The target is the gliding motility lipoprotein GldH, from the Bacteroidota/Chlorobiota group: MKKILIVNFCLFILVSCNQSNIYTNYFSFSDNIWHSDSSIVFDFNSRDNKSLNFNLIISYSNNYPFQNIYTSYSLLDSSKNILKSNMIELELFEKKYGYPLGDGILKDFTVDTLIINSLGVKRNANYKLLVKHSMREIQLKGINRIALEIEK

The starting design is a 91-residue minibinder: SELDLTEEEFEAAKERVKRVLEEEGFEERDFIYILRRLVFLGNGYFSGIPDVEISEEDAEDLVRILKSEDPEEIRELARRVLERHRRDRAQ

Co-folded model of the target and the binder:
């Protein structure tokens, strides 16, 4: 009986494994304000990988005041060299009627965006991704969380 | 100005309206639509840069919604705004 339960447990573990994701972390804004001078910092190690994909995930309120968000990111190596830097515009609500473009229900919505595709990295190396907003607001309200997911 | 609310009063009124509409049991899309229209109206009044066109009729009803403390009036005005939205989509 114990051996049968152990085998069944191992089977569930094997089915549940997702091996493509190597990093997930997030920053939640406790007061729901993202200050314009505040960079969100994601420190990660490339592990046993030579090429990585970066997904930026933004969770936002139905109360977010704008239809879009300008977001800037910079990827740094351990010597602080900039490997990738860009500013992107993300649409959060449609222009005509204002319906949310992110996934969710009622009050909170999430968009997931591939920001860097197939970036060459050194194995077992440390990197830093810096993320800030580039809106006019000094105090940007209505963003709940910024997350980074990295996949091989 | 027709709104005649401070930004703080506007945010409080929005939260009151949100609670009323939640209790009424509007469909999710209709609930979201009304709340987004209130956000866009506020942007026009307090930032001076409207991101979304709001008809004069909708603006009038939304201002009345924000100033009302009567849930029945809020519901009726919300339904009027939604009916105009449905007609606009049907074209």
């Amino acid at each position: 009986m114990k051996k049968i339960l152990i085998v069944n447990f191992c089977l569930f573990i094997l089915v549940s494994c997702n091996q493509s994701n190597i990093y997930t972390n997030y920053f939640s804004f406790s007061d729901n304000i993202w200050h314009s001078d505040s960079s969100i910092v994601f420190d990660f190690n490339s592990r046993d990988n030579k090429s990585l994909n970066f997904n930026l995930i933004i969770s936002y309120s139905n109360n977010y005041p704008f239809q879009n968000i300008y977001t800037s990111y910079s990827l740094l190596d351990s010597s602080k060299n900039i490997l990738k830097s860009n500013m992107i515009e993300l649409e959060l609500f449609e222009k005509k009627y204002g319906y949310p473009l992110g996934d969710g229900i009622l009050k909170d919505f999430t968009v997931d965006t591939l920001i860097i595709n197939s970036l060459g990295v050194k194995r077992n190396a440390n990197y830093k991704l810096l993320v800030k907003h580039s809106m006019r607001e000094i105090q940007l309200k209505g963003i709940n969380r910024i997350a980074l997911e990295i996949e091989k | 100005s027709e709104l005649d609310l401070t930004e703080e009063e506007f945010e409080a009124a929005k939260e009151r309206v949100k609670r009323v509409l939640e209790e009424e049991g509007f469909e999710e899309r209709d609930f979201i639509y009304i709340l987004r229209r209130l956000v866009f109206l506020g942007n026009g009044y307090f930032s001076g840069i409207p991101d979304v066109e709001i008809s004069e009729e909708d603006a009038e009803d939304l201002v009345r919604i924000l100033k009302s403390e009567d849930p029945e009036e809020i519901r009726e005005l919300a339904r009027r705004v939604l009916e105009r939205h449905r007609r606009d989509r049907a074209q």

The site consists mostly of target loops, spanning Asn62 to Gln67, Phe93 to Pro100 and Ile105 to Lys107, together with Phe109 on a strand. Binder helix 2 lies across these segments, with further contacts from helices 1 and 4 and a loop. All structures and changes in binding described here are computational predictions rather than experimental observations.

The first mutant, Leu35Tyr in helix 2, ranks higher than the starting design and becomes the running best. Leucine only grazes target Asn62, whereas tyrosine rests against Asn62 and Asn63 and hydrogen bonds to the latter. Leucine may be a poor match for this polar patch, although contacts elsewhere also change.

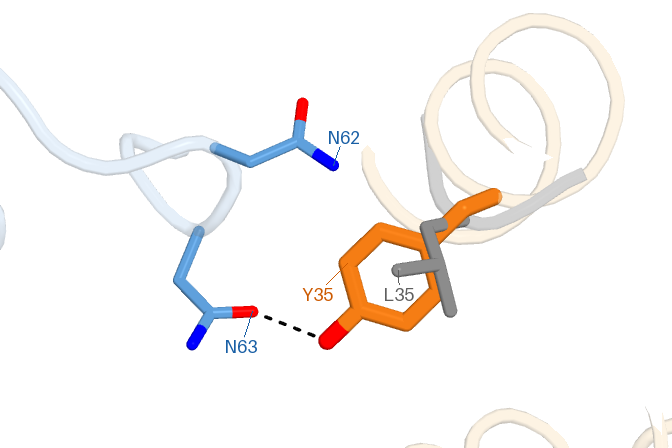
Leu35Tyr beside target Asn62 and Asn63, with the old side chain in gray, the new one in orange and target residues in blue. In every panel, a dashed line is a polar contact in that particular model; the discussion ignores those that don't recur across predictions.

Ile32Pro with Arg36Ser ranks far lower. In the running best, Ile32 sits against target Pro100, while Arg36 hydrogen bonds to the backbone of target Asn62 and Tyr64 and leans on Phe93. The mutant cannot be placed reliably. Proline may distort helix 2 and serine lacks arginine's reach, but their effects are not separated here.

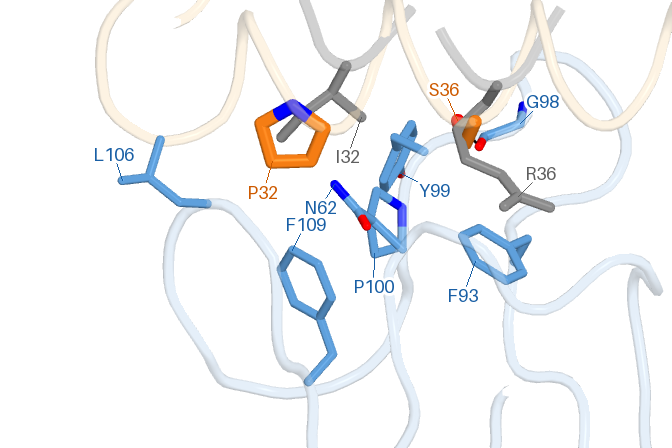
Ile32Pro and Arg36Ser near target Asn62, Phe93 and Pro100.

Tyr35Met is predicted to be tolerated, with about the same rank, and Tyr35 stays. Methionine gives up the contacts with target Asn63 and only brushes Asn62, much as leucine does. Tyrosine's ring and hydrogen bond therefore do not readily explain its advantage over leucine.

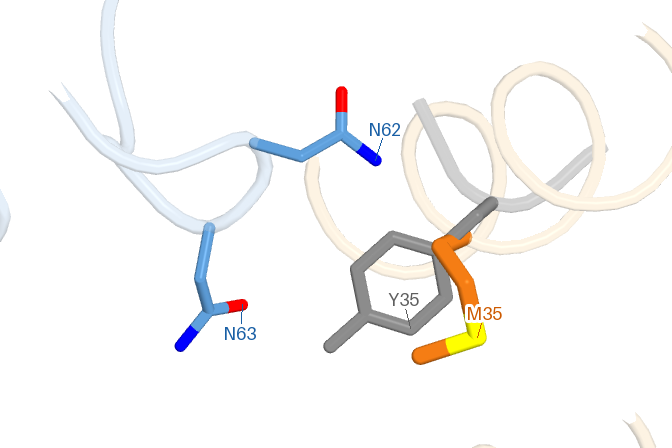
Tyr35Met beside target Asn62 and Asn63.

Arg37Leu, in helix 2, is predicted to be severely damaging. Arginine donates a hydrogen bond to the backbone of target Lys96, while leucine makes no lasting contact. Reaching this loop probably takes a long, polar side chain.

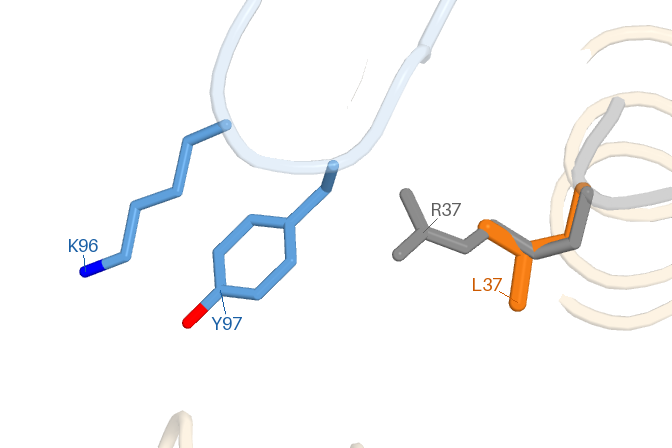
Arg37Leu with target Lys96 and Tyr97.

Combining Glu15Gln and Arg36Glu lowers the rank sharply. Glu15, in helix 1, has no stable target contact to lose, so suspicion falls on position 36, where a carboxylate cannot donate arginine's hydrogen bonds. The mutant's placement is too uncertain to confirm this.

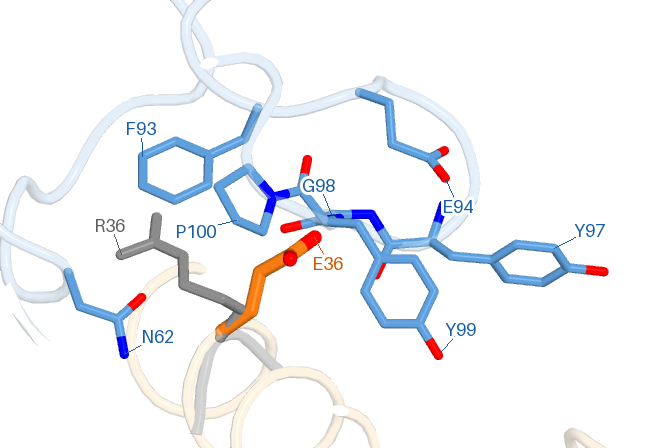
Arg36Glu laid onto the earlier design's pose, near target Asn62, Phe93 and Glu94.

Arg29Phe ranks lower. Both side chains lie against target Tyr99 from the start of helix 2, so the contacts do not account for the decline.

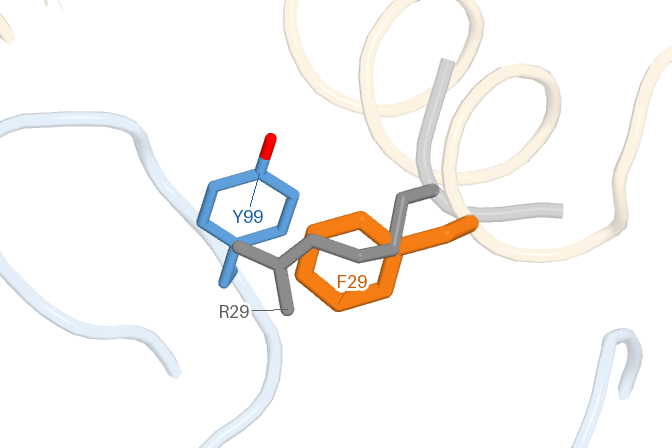
Arg29Phe beside target Tyr99.

On its own, Arg36Ile ranks far below the running best. Isoleucine keeps the contact with target Phe93 but loses the hydrogen bonds to the Asn62 and Tyr64 backbone. This suggests that nonpolar contact is insufficient here and that the guanidinium group anchors the binder.

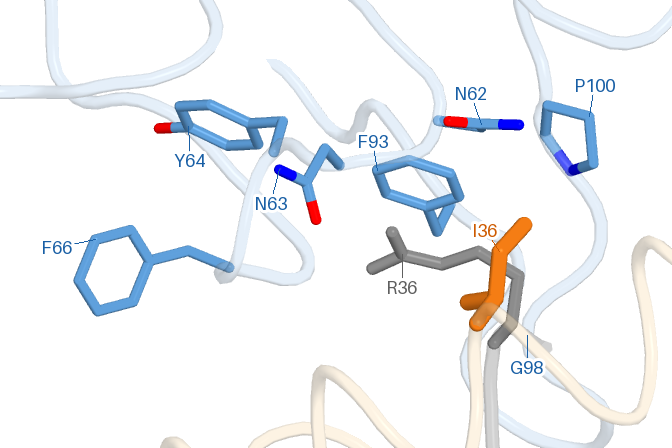
Arg36Ile among target Asn62, Tyr64, Phe66 and Phe93.

Glu28Asp, early in helix 2, is predicted to be advantageous and is carried forward. The shorter side chain retains the negative charge and still touches target Leu106, but no longer hydrogen bonds to its backbone. Nothing in these contacts explains the gain.

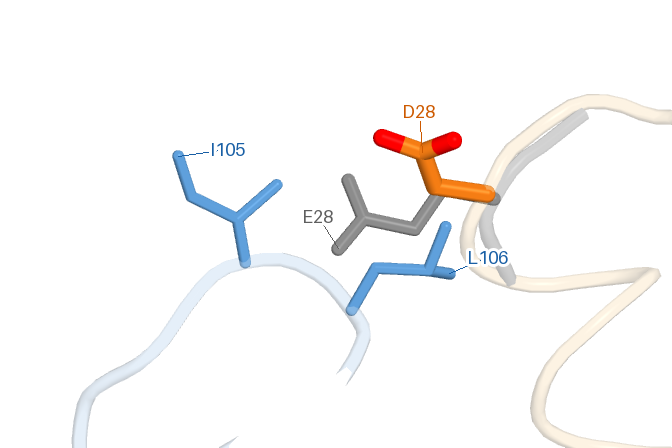
Glu28Asp with target Ile105 and Leu106.

Lys18Leu with Phe31Ile ranks higher, and both mutations join the running best. In helix 1, Lys18 has no persistent contact at this stage, whereas leucine lightly touches target Asn62, Leu106 and Lys107. In helix 2, Ile31 meets target Leu106 as phenylalanine does. Binder Glu11 and Lys14 also gain hydrogen bonds to target Asn63. Removing a positive charge near target Lys107 may help, but neither mutation can be credited alone.

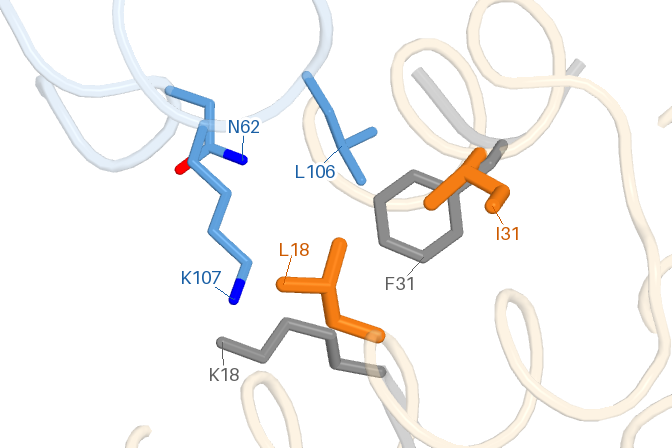
Lys18Leu and Phe31Ile near target Asn62, Leu106 and Lys107.

Glu22His with Tyr35Glu leaves the rank essentially unchanged and is not adopted. Position 22, in helix 1, loses its contact with target Leu106. Glu35 no longer lies against target Asn63 but hydrogen bonds to Asn62, which binder Ile32 and Arg36 also engage more fully. These losses and gains may offset one another.

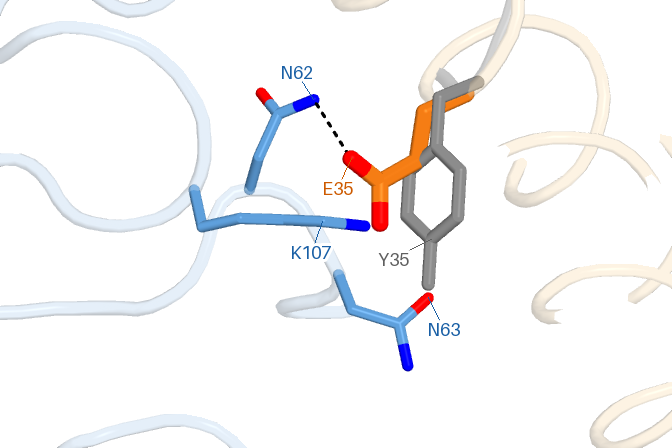
Tyr35Glu with target Asn62, Asn63 and Lys107.

Arg36Phe is predicted to be highly damaging. In the running best, arginine hydrogen bonds to target Gln67 and to the backbone of Asn62, Tyr64 and Phe66, besides touching Phe93. No dependable complex emerges with phenylalanine, plausibly because its ring supplies bulk without hydrogen bond donors.

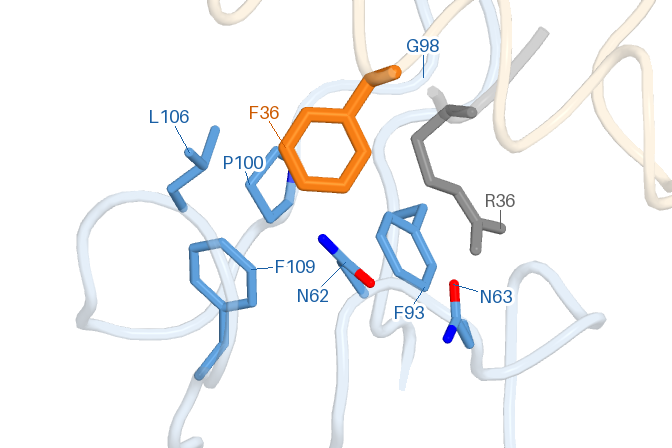
Arg36Phe near target Asn62, Phe93 and Pro100.

The mutant carrying Tyr33Met and Arg37Leu ranks much lower. Tyr33, in helix 2, nestles against target Tyr97 and Tyr99, whereas methionine meets Gly98 and Tyr99, and the binder shifts on the site. Arg37 now only skims target Lys96 and Tyr97, and leucine finds no steady partner. Since Arg37Leu is costly alone in an earlier design, the part played by Tyr33Met is unclear.

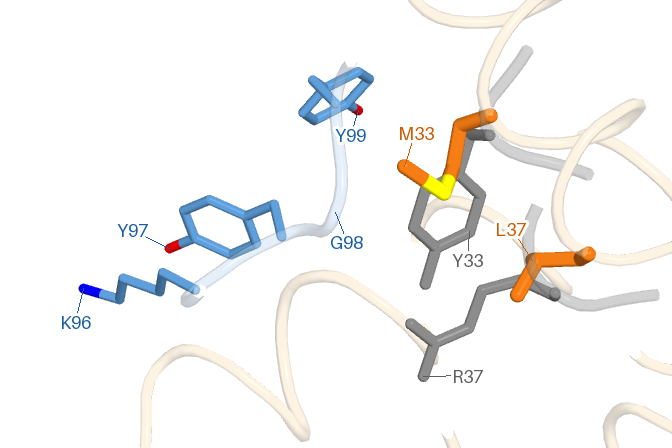
Tyr33Met and Arg37Leu beside target Lys96 through Tyr99.

Glu11Gln with Phe40Leu is predicted to be damaging. Position 11 loses its hydrogen bond to target Asn63. In helix 2, the Phe40 ring covers target Gln67 and Gly98, while leucine makes only marginal contact with Pro65. The bond from binder Arg36 to Gln67 also disappears. Either mutation could be responsible.

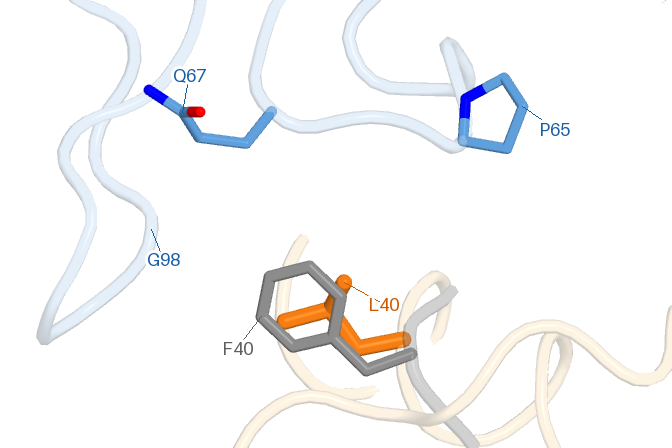
Phe40Leu with target Pro65, Gln67 and Gly98.

Ile31Val ranks level with the running best, which keeps Ile31. Valine still contacts target Leu106, and binder Leu18 now settles against it too. This nonpolar patch appears to accept some variation in side-chain size.

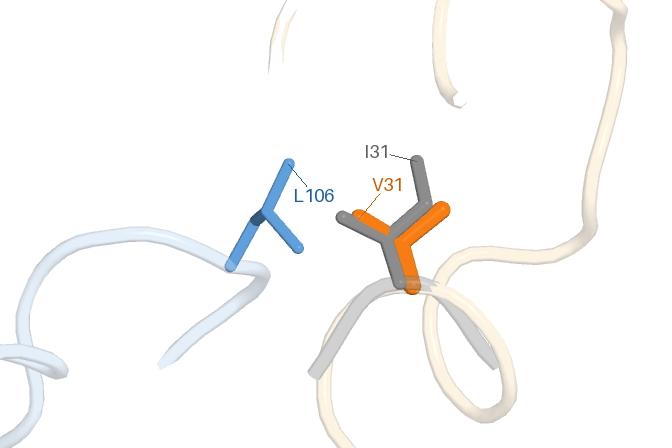
Ile31Val beside target Leu106.

Together, Tyr33Leu and Arg36Thr rank far lower. They remove the ring that meets target Tyr97 and Tyr99 and the arginine that bonds to the Asn62 to Gln67 loop, and the binder's position becomes uncertain. Judging from Arg36Ile, losing the arginine could be sufficient.

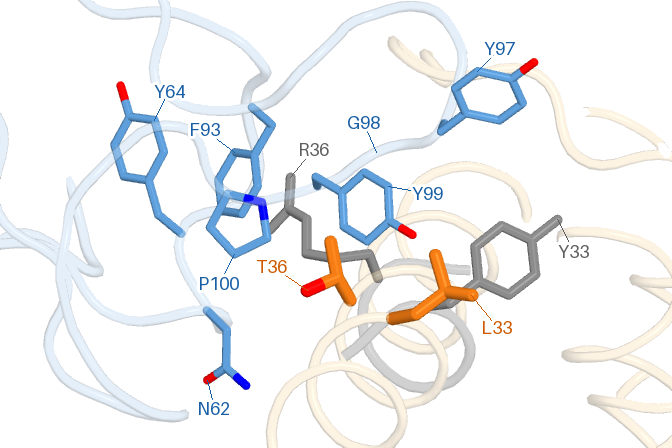
Tyr33Leu and Arg36Thr near target Asn62, Tyr64, Phe93, Tyr97 and Tyr99.

Val39Trp, in helix 2, is predicted to be strongly damaging. Valine sits just within reach of target Asn62 through Pro65, whereas tryptophan presses against Asn63, Tyr64 and Pro65. Meanwhile, binder Tyr35 loses contact with target Asn63, Arg36 its bond to target Gln67, and Asn43 its bond to the target Pro65 backbone. The large indole probably crowds its neighbors away from the loop.

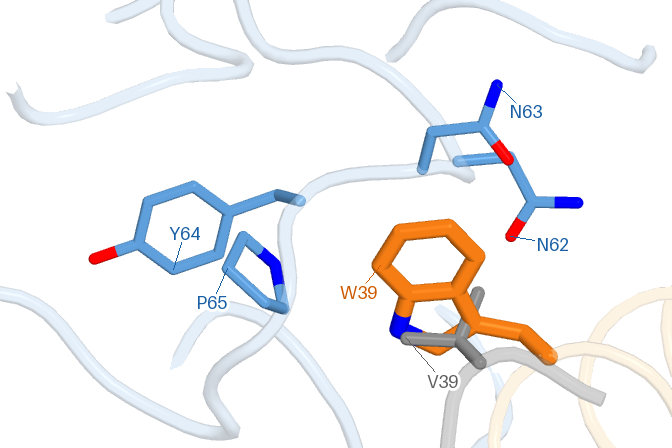
Val39Trp beside target Asn62 through Pro65.

Val39Asn with Phe40Ala falls far below the running best. Asparagine, like valine, touches the loop only lightly, but alanine loses the ring's contacts with target Gln67 and Gly98. Hydrogen bonds from binder Glu11 and Lys14 to target Asn63, and from binder Arg36 to Gln67, also vanish. The missing ring is a plausible cause, though Val39Asn may contribute.

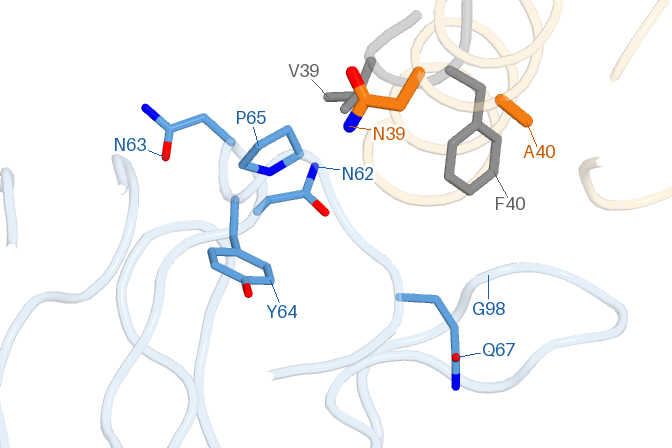
Val39Asn and Phe40Ala near target Asn62, Pro65, Gln67 and Gly98.

The best design overall carries Lys18Leu, Glu28Asp, Phe31Ile and Leu35Tyr, ranks far higher than the start, and has a confidently predicted interface: SELDLTEEEFEAAKERVLRVLEEEGFEDRDIIYIYRRLVFLGNGYFSGIPDVEISEEDAEDLVRILKSEDPEEIRELARRVLERHRRDRAQ

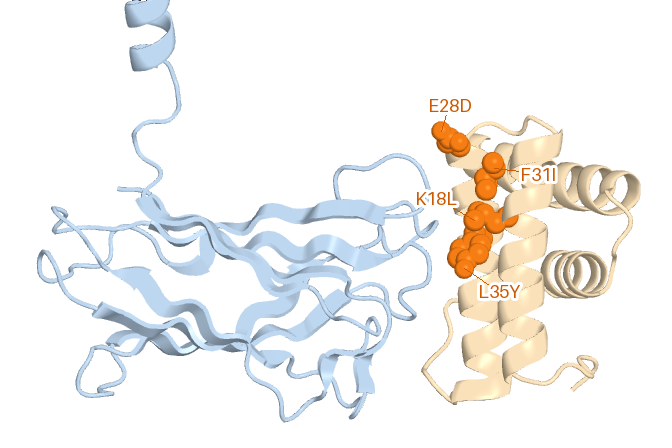
The final complex, with the target in pale blue, the binder in pale orange and the side chains that differ from the start as orange spheres.

Against this target, the predictions favor above all an arginine at binder position 36, donating hydrogen bonds to the target's Asn62 to Gln67 loop while lying against Phe93. Every mutant lacking it ranks far lower. They also favor arginine over leucine at 37 and over phenylalanine at 29. The aromatic rings of binder Phe40, over target Gln67 and Gly98, and binder Tyr33, against target Tyr97 and Tyr99, appear worth keeping, although both are changed only in pairs. Binder His85, Asp88 and Arg89 in helix 4 meet the same tyrosine patch but remain untested.

Around this core, the predictions favor aspartate at 28 and an aliphatic pair near target Leu106, with leucine at 18 and isoleucine or valine at 31. At 35, tyrosine outranks leucine, and methionine does about as well as tyrosine. The main changes to avoid are hydrophobic replacements for the helix 2 arginines, a bulky side chain at 39 and, probably, proline within that helix.